The target is an alphaproteobacterial Na+-translocating membrane potential-generating system MpsC domain-containing protein.

Target sequence: METVRTIDGEIEDIRDRISSTGDSVCELHLITSGGKEKCFAYADKATIVQNLLKKMQELATRNGVAHIKELHVRVEVTGIVKNQSSSKDLIVTAVKIQQ

Starting nanobody, numbered sequentially like the target: QVQLVESGGALVQPGGSLRLSCAASGFYSLILVVRWYRQAPGKEREWVAAISWLSGSITYEDSVKGRFTISRDDARNTVYLQMNSLKPEDTAVYYCAATQWPNTNSGILELGKTHWGQGTQVTVSS

Modelled complex:
Amino acid sequence: METVRTIDGEIEDIRDRISSTGDSVCELHLITSGGKEKCFAYADKATIVQNLLKKMQELATRNGVAHIKELHVRVEVTGIVKNQSSSKDLIVTAVKIQQ
Amino acid sequence: QVQLVESGGALVQPGGSLRLSCAASGFYSLILVVRWYRQAPGKEREWVAAISWLSGSITYEDSVKGRFTISRDDARNTVYLQMNSLKPEDTAVYYCAATQWPNTNSGILELGKTHWGQGTQVTVSS
Repeated sequence: METVRTIDGEIEDIRDRISSTGDSVCELHLITSGGKEKCFAYADKATIVQNLLKKMQELATRNGVAHIKELHVRVEVTGIVKNQSSSKDLIVTAVKIQQ
Repeated sequence: QVQLVESGGALVQPGGSLRLSCAASGFYSLILVVRWYRQAPGKEREWVAAISWLSGSITYEDSVKGRFTISRDDARNTVYLQMNSLKPEDTAVYYCAATQWPNTNSGILELGKTHWGQGTQVTVSS
């Protein structure tokens, strides 16, 4: 059974790649009150996180910082945690930029 | 008007080469990723190759690695698939699909829209 979860945190890092099956895979790394969280976005949901990465890169350039974590941007991430997964990684379904 | 148009499909002998084109009109500057797919008669569509504007990465399905090359020409708003050492099992209709950067709505991040071409036939036969 899958459980829906929403978490709030600061963006630490965003990683983007194309898998061996041609699908986009994004990792969204957050710093939350409960520690570090790693969220994964796949396929069409990856476009959400890819756009977030682009916005963070643009903002970092505008503010003269080397790393997007220096922006201290907060997001709310909604996703699915599969009960069978030992990792408990969140599979992203939605992202909202806070402020 | 937003359009993707494939071209370059032909009948070719085994061992031959073809270059497919995927021309994007009206949205090329908004492209996030382009993928080539193919579909043989009676089979499911399968992914072939991808090129990303975000990371610059290029990836291939295992059976085409070393034979196929995806590339882009930003001046011509076109993505190419160079196919070398063609085999009968490469026979298929080839499609390009382009995913564009999503629009943003008041802090809520939307999905990127994917546009499909109508396909171009590649036939490899002796």

All structures and outcomes here are computed predictions, not laboratory measurements.

## Step 1: G107P

Q: The binder's G107, in CDR3, shares a backbone hydrogen bond with target I97. May I ask whether G107P is bad news for predicted binding?

A: No, it's very good news, and this variant becomes the parent sequence. The bond stays, while binder S52 and S55 gain contacts with target I18 and D16, respectively. Proline probably steadies a loop that glycine leaves flexible.

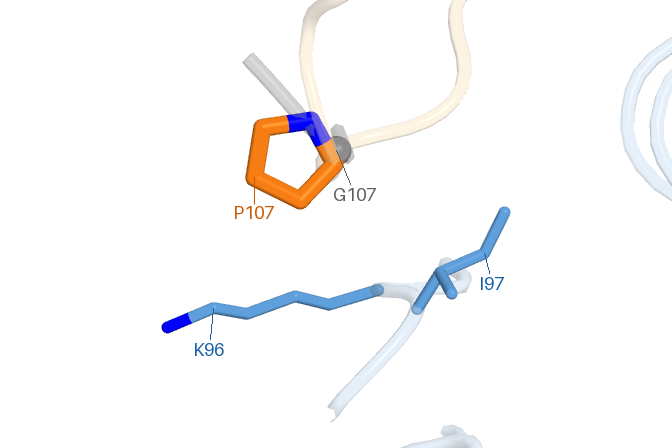
G107P beside target K96 and I97, with the old side chain gray, the new one orange and the target blue. These views use one predicted model apiece and draw its polar contacts as dashes; some don't hold up in repeat predictions, and the text doesn't count them.

## Step 2: S52G/P107S

Q: Binder S52, in CDR2, hydrogen-bonds to target D16 and rests against I18; binder P107 bonds to target I97. Does S52G/P107S improve predicted binding?

A: No, it makes it far worse, leaving no reliable complex. Losing a hydroxyl and loosening two loops could each contribute.

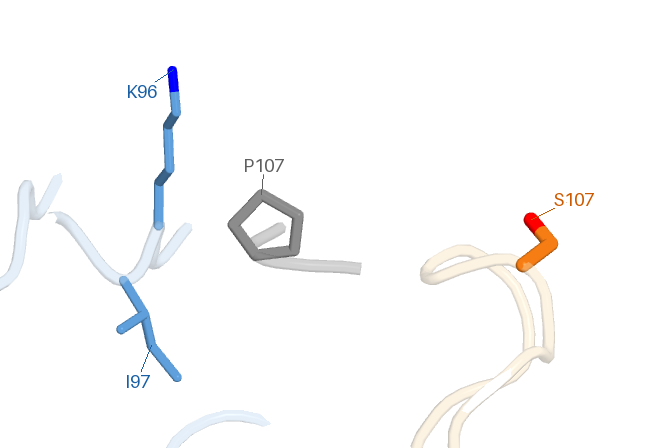
P107S overlaid on the parent's pose, near target K96 and I97.

## Step 3: R35L

Q: Binder R35, in CDR1, hydrogen-bonds to target S24 and the G22 backbone. What consequence does R35L have for binding?

A: Predicted binding becomes much weaker, and the binder's placement is uncertain. Leucine's side chain can form neither bond, which likely explains the loss.

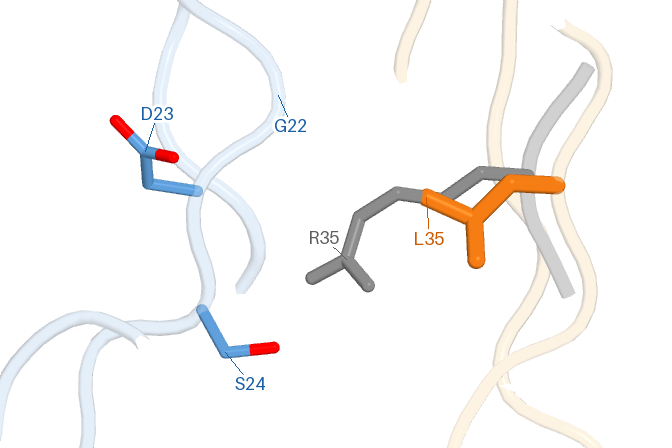
R35L overlaid on the parent's pose, near target G22, D23 and S24.

## Step 4: S55K/P107I

Q: Binder S55, in CDR2, hydrogen-bonds to target D16's side chain and backbone, while binder P107 pairs with target I97. Is S55K/P107I bad news for binding?

A: Yes, the prediction is far worse, with no dependable arrangement. Lysine may be too long to replace serine despite its complementary charge, or isoleucine may disturb CDR3.

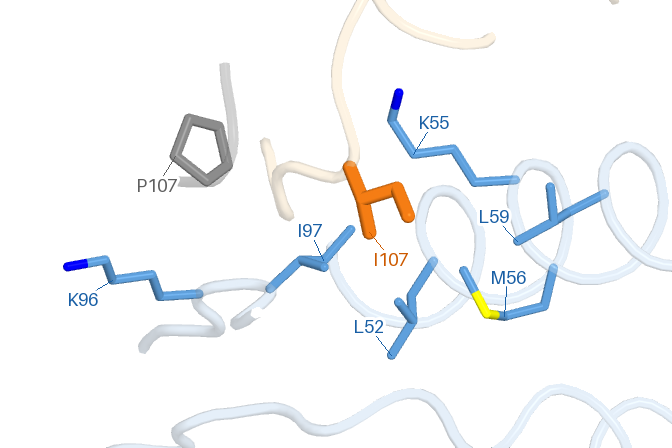
P107I overlaid on the parent's pose, near target L52, K55, K96 and I97.

## Step 5: A50I/W101L

Q: Binder A50, in CDR2, touches target I18, and binder W101, in CDR3, lies against target N51 and K55. Does A50I/W101L improve binding?

A: No, modelled binding is much worse, and no clear pose emerges. Isoleucine may crowd target I18, though its effect cannot be separated from the tryptophan's replacement.

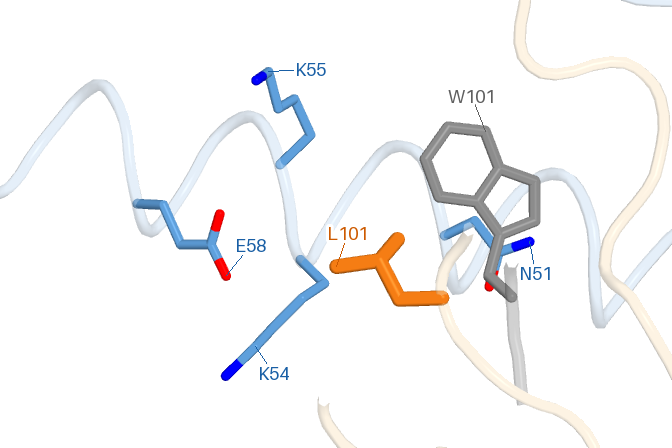
W101L beside target N51, K54, K55 and E58.

## Step 6: A50D/I51V/S52M

Q: Binder A50, I51 and S52 all meet target I18, I51 only faintly, and S52 also bonds to target D16. What does A50D/I51V/S52M do to binding?

A: Predicted binding weakens sharply, without a trustworthy structure. A charge beside hydrophobic target I18 and the missing serine hydroxyl are both plausible causes.

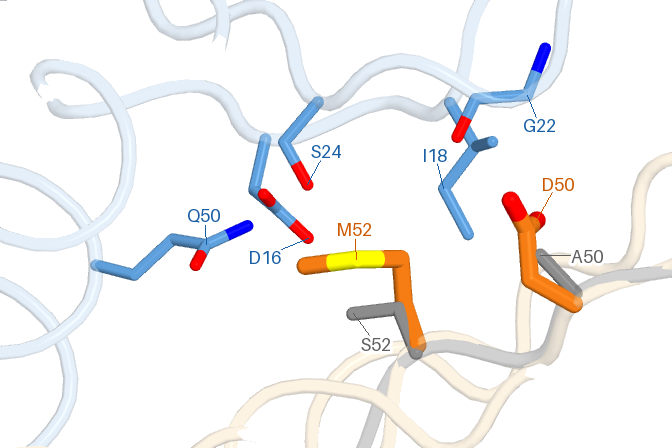
S52M and A50D overlaid on the parent's pose, near target D16, I18 and S24.

## Step 7: I51F/L54Y/L111Y

Q: Binder I51 grazes target I18. Binder L54, in CDR2, contacts target D16, Q50, L53, K54 and Q57; binder L111, in CDR3, covers target D44, K45 and I48. Is I51F/L54Y/L111Y bad news for predicted binding?

A: Yes, very bad news: the binder has no convincing placement. The aromatic rings may be too bulky, but none can be blamed individually.

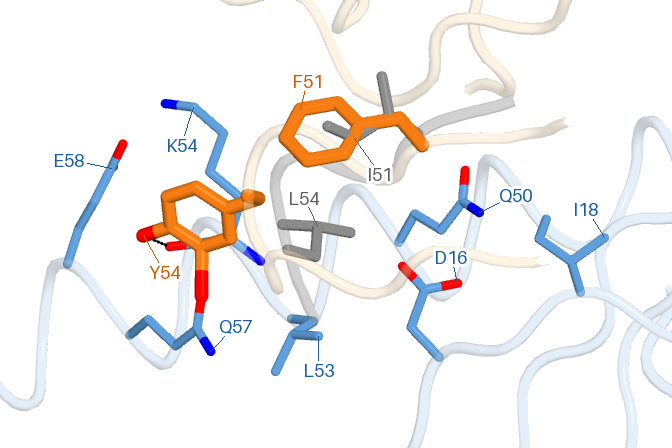
L54Y and I51F among target D16, I18, Q50, L53, K54 and Q57.

## Step 8: L32V/A50G/S52L

Q: Binder L32, in CDR1, touches target Q50. Binder A50 and S52 meet target I18, with S52 bonding to target D16. Does L32V/A50G/S52L improve binding?

A: No, it makes predicted binding worse. Binder V32 still reaches target Q50, but binder G50 hardly meets target I18. The new leucine lies along target D16, R17 and I18 without serine's hydrogen bond. Binder L54 and S55 also lose contacts, suggesting that CDR2 shifts.

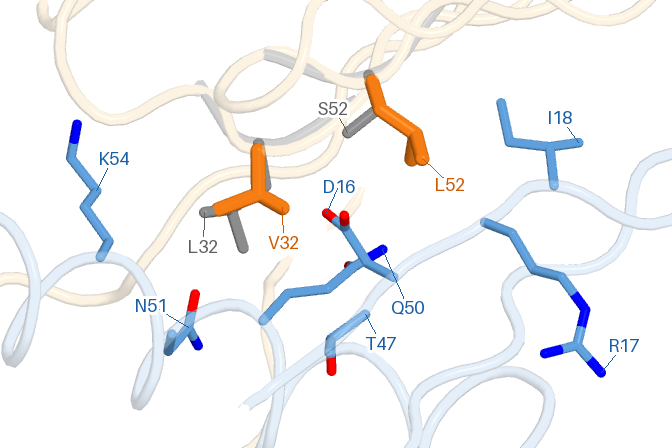
S52L and L32V beside target D16, R17, I18 and Q50.

## Step 9: W101P

Q: Binder W101 leans on N51 and K55 of the target's helix. What consequence does W101P have for binding?

A: Predicted binding becomes stronger, and the swap joins the parent sequence. Proline touches target N51 and K54; binder S57 gains target R17, while binder L109 loses target I48. A large ring seems unnecessary here, and proline may favor a suitable loop shape.

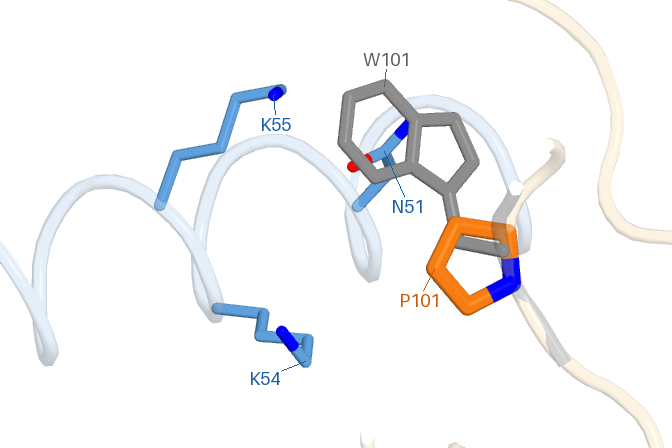
W101P beside target N51, K54 and K55.

## Step 10: L30N/W53R

Q: Binder L30, in CDR1, rests on target K54, while binder W53, in CDR2, has no lasting target contact. Is L30N/W53R bad news for predicted binding?

A: No, it's good news, and both swaps are kept. Binder N30 retains the packing and adds a hydrogen bond to target K54, as does the backbone of binder S29. Polar partners plausibly suit that lysine, although R53 could contribute without a steady contact.

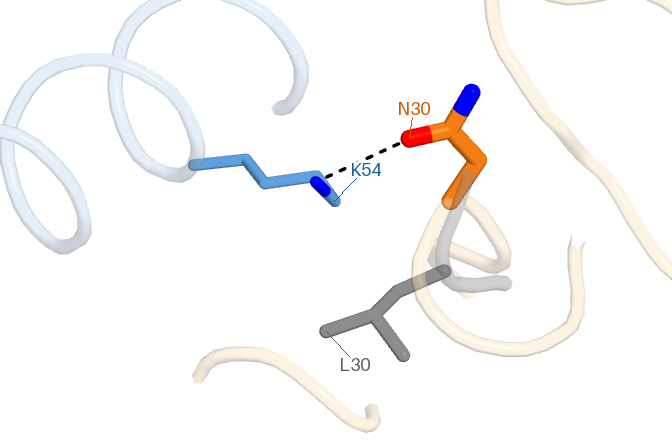
L30N beside target K54.

## Step 11: S29F/P107L

Q: The backbones of binder S29, in CDR1, and P107 bond to target K54 and I97, respectively. Does S29F/P107L improve binding?

A: No, computed binding is far worse, and the pose is unresolved. Bulky side chains might distort either loop and misalign those backbone bonds.

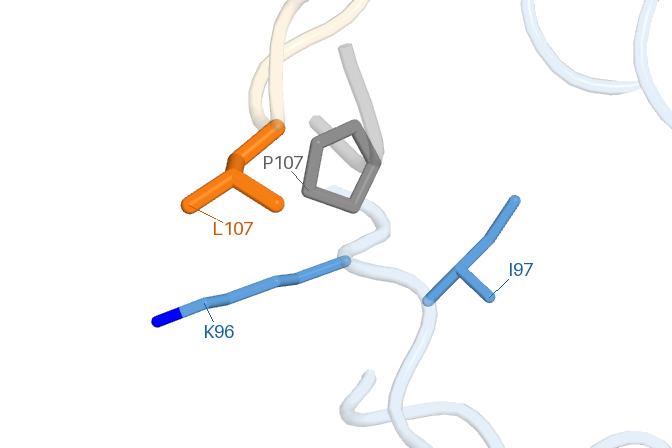
P107L beside target K96 and I97.

## Step 12: T99V

Q: Binder T99, in CDR3, sits against target T47. What effect does T99V have on binding?

A: Essentially none is predicted, so the parent sequence stays. Valine keeps the contact, suggesting that shape matters more than the hydroxyl. Binder T59 moves its hydrogen bond from the backbone of target I18 to that of S19 and loses contact with target S20.

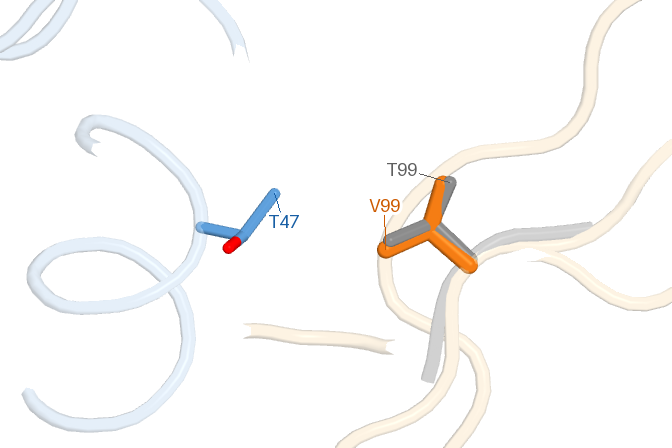
T99V beside target T47.

## Step 13: L54I/P107A

Q: Binder L54 nestles among target D16, Q50, L53 and K54, its backbone bonding to Q57. Binder P107 pairs with target I97. Is L54I/P107A bad news for predicted binding?

A: No, neither good nor bad, and the swaps are not kept. Both positions retain their contacts, though binder N30 loses its packing against target K54. Isoleucine seems a fair substitute, and alanine, small yet less flexible than glycine, may serve much as proline does.

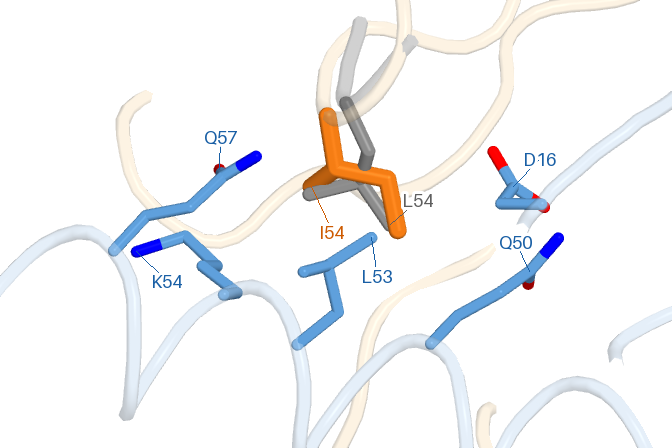
L54I among target D16, Q50, L53, K54 and Q57.

## Step 14: L32F

Q: Binder L32 now lies against target Q50 and K54. Does L32F improve binding?

A: No, it makes predicted binding much worse, with no credible complex. The space beside the helix probably cannot hold a rigid phenyl ring, whereas the smaller valine keeps its contact in step 8.

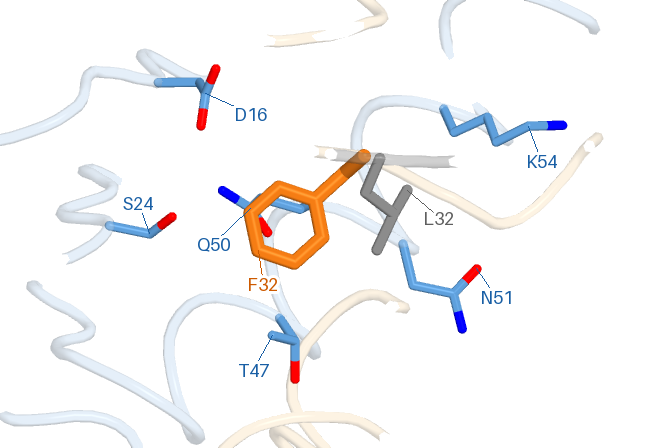
L32F overlaid on the parent's pose, near target T47, Q50, N51 and K54.

## Step 15: S29R/L109I/L111G

Q: Binder S29 bonds to target K54. Binder L109, in CDR3, touches target L52, K55, V95 and I97 and pairs with V95's backbone; binder L111 covers target D44, K45 and I48. What consequence does S29R/L109I/L111G have for binding?

A: Modelled binding becomes stronger, and all three enter the parent sequence. Binder I109 keeps leucine's contacts and adds target I48 and N51, while binder R29 and G111 only brush the target. The backbones of binder T104 and E110 gain bonds to target K55 and N51, respectively, though binder N30 and I108 lose some packing. CDR3 may settle better against the helix, but no single swap can take the credit.

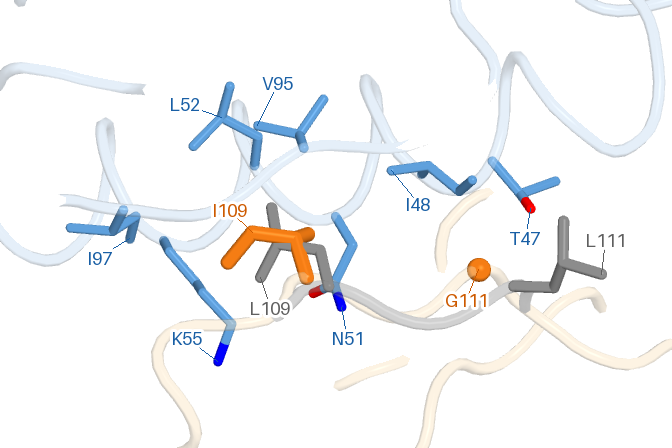
L109I and L111G among target T47, I48, N51, L52, K55, V95 and I97.

## Step 16: S57D

Q: Binder S57, in CDR2, touches target R17 and hydrogen-bonds to the I18 backbone. Is S57D bad news for binding?

A: No, the prediction is about the same, and serine stays. Aspartate keeps both contacts, while binder S55 loses a bond to target D16. That loss might offset any attraction to target R17.

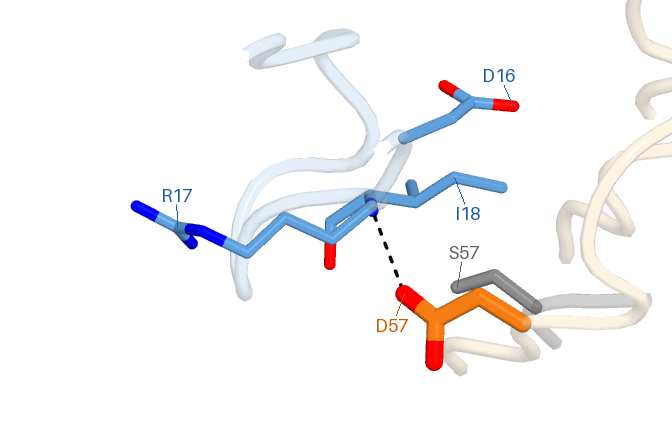
S57D beside target D16, R17 and I18.

## Step 17: R35K/S52Y

Q: Binder R35 bonds to target G22 and S24, and binder S52 engages target D16 and I18. Does R35K/S52Y improve binding?

A: No, predicted binding is far worse, and the binder cannot be placed reliably. Lysine keeps the charge but may miss arginine's bonding geometry, and tyrosine may overfill serine's space.

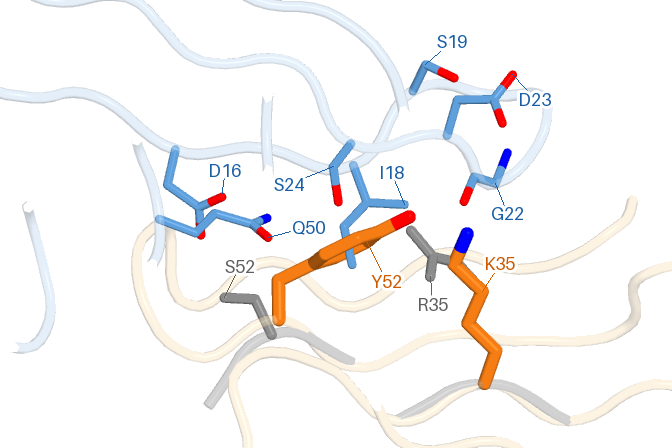
S52Y and R35K overlaid on the parent's pose, near target D16, I18, G22 and S24.

## Step 18: I51V/S57I

Q: Binder I51 skims target I18, while binder S57 meets target R17 and bonds to the I18 backbone. What does I51V/S57I do to binding?

A: Predicted binding becomes weaker, so neither swap is kept. Valine remains marginal, the new isoleucine only grazes target D16 and I18, and binder S55 loses contacts with target D16. The missing hydrogen bond at position 57 is a likely cause, since aspartate preserves it without penalty.

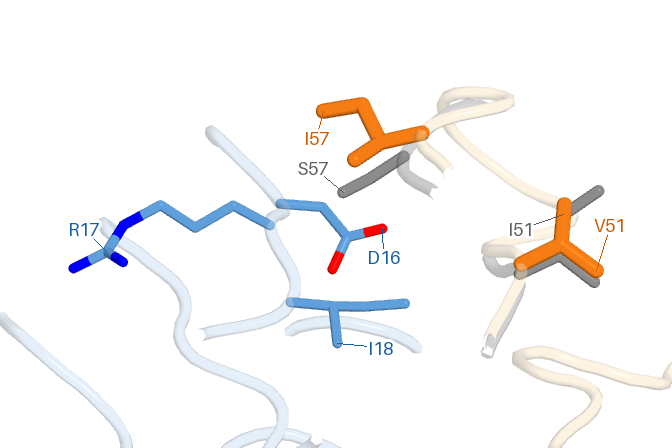
S57I and I51V beside target D16, R17 and I18.

## What the predictions favor

The best design comes from step 15 and carries S29R/L30N/W53R/W101P/G107P/L109I/L111G. It ranks far above the start, with a confidently predicted interface.

Final sequence: QVQLVESGGALVQPGGSLRLSCAASGFYRNILVVRWYRQAPGKEREWVAAISRLSGSITYEDSVKGRFTISRDDARNTVYLQMNSLKPEDTAVYYCAATQPPNTNSPIIEGGKTHWGQGTQVTVSS

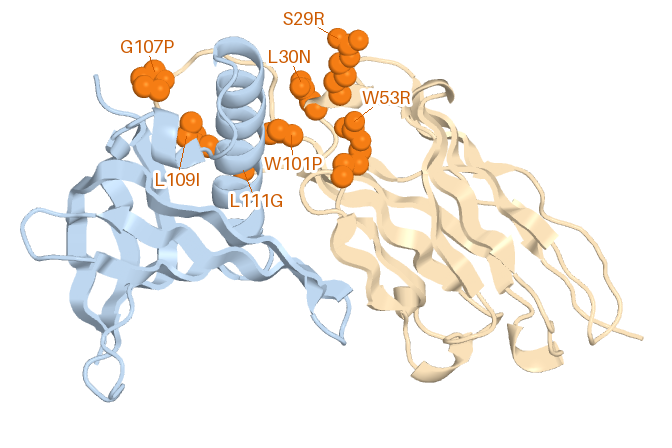
The final complex, with the target pale blue, the binder pale orange and side chains that differ from the start as orange spheres.

Along target D16 to S24, the predictions favor precise hydrogen bonding: arginine at binder position 35 and small polar residues at 52, 55 and 57. Binder W47, A50 and T59 supply the surrounding packing.

Against the target's helix, they favor medium aliphatic side chains at binder positions 32, 54 and 109, proline at 101, and possibly a polar residue at 30 for target K54. Target V95 and I97 take backbone bonds from binder positions 109 and 107, with proline strongly preferred to glycine at 107 and alanine apparently tolerated.

The clearest things to avoid in the binder are leucine at 35 and phenylalanine at 32. Combined swaps also argue, less directly, against bulk or charge at 50 and large side chains at 52, 55 and 107.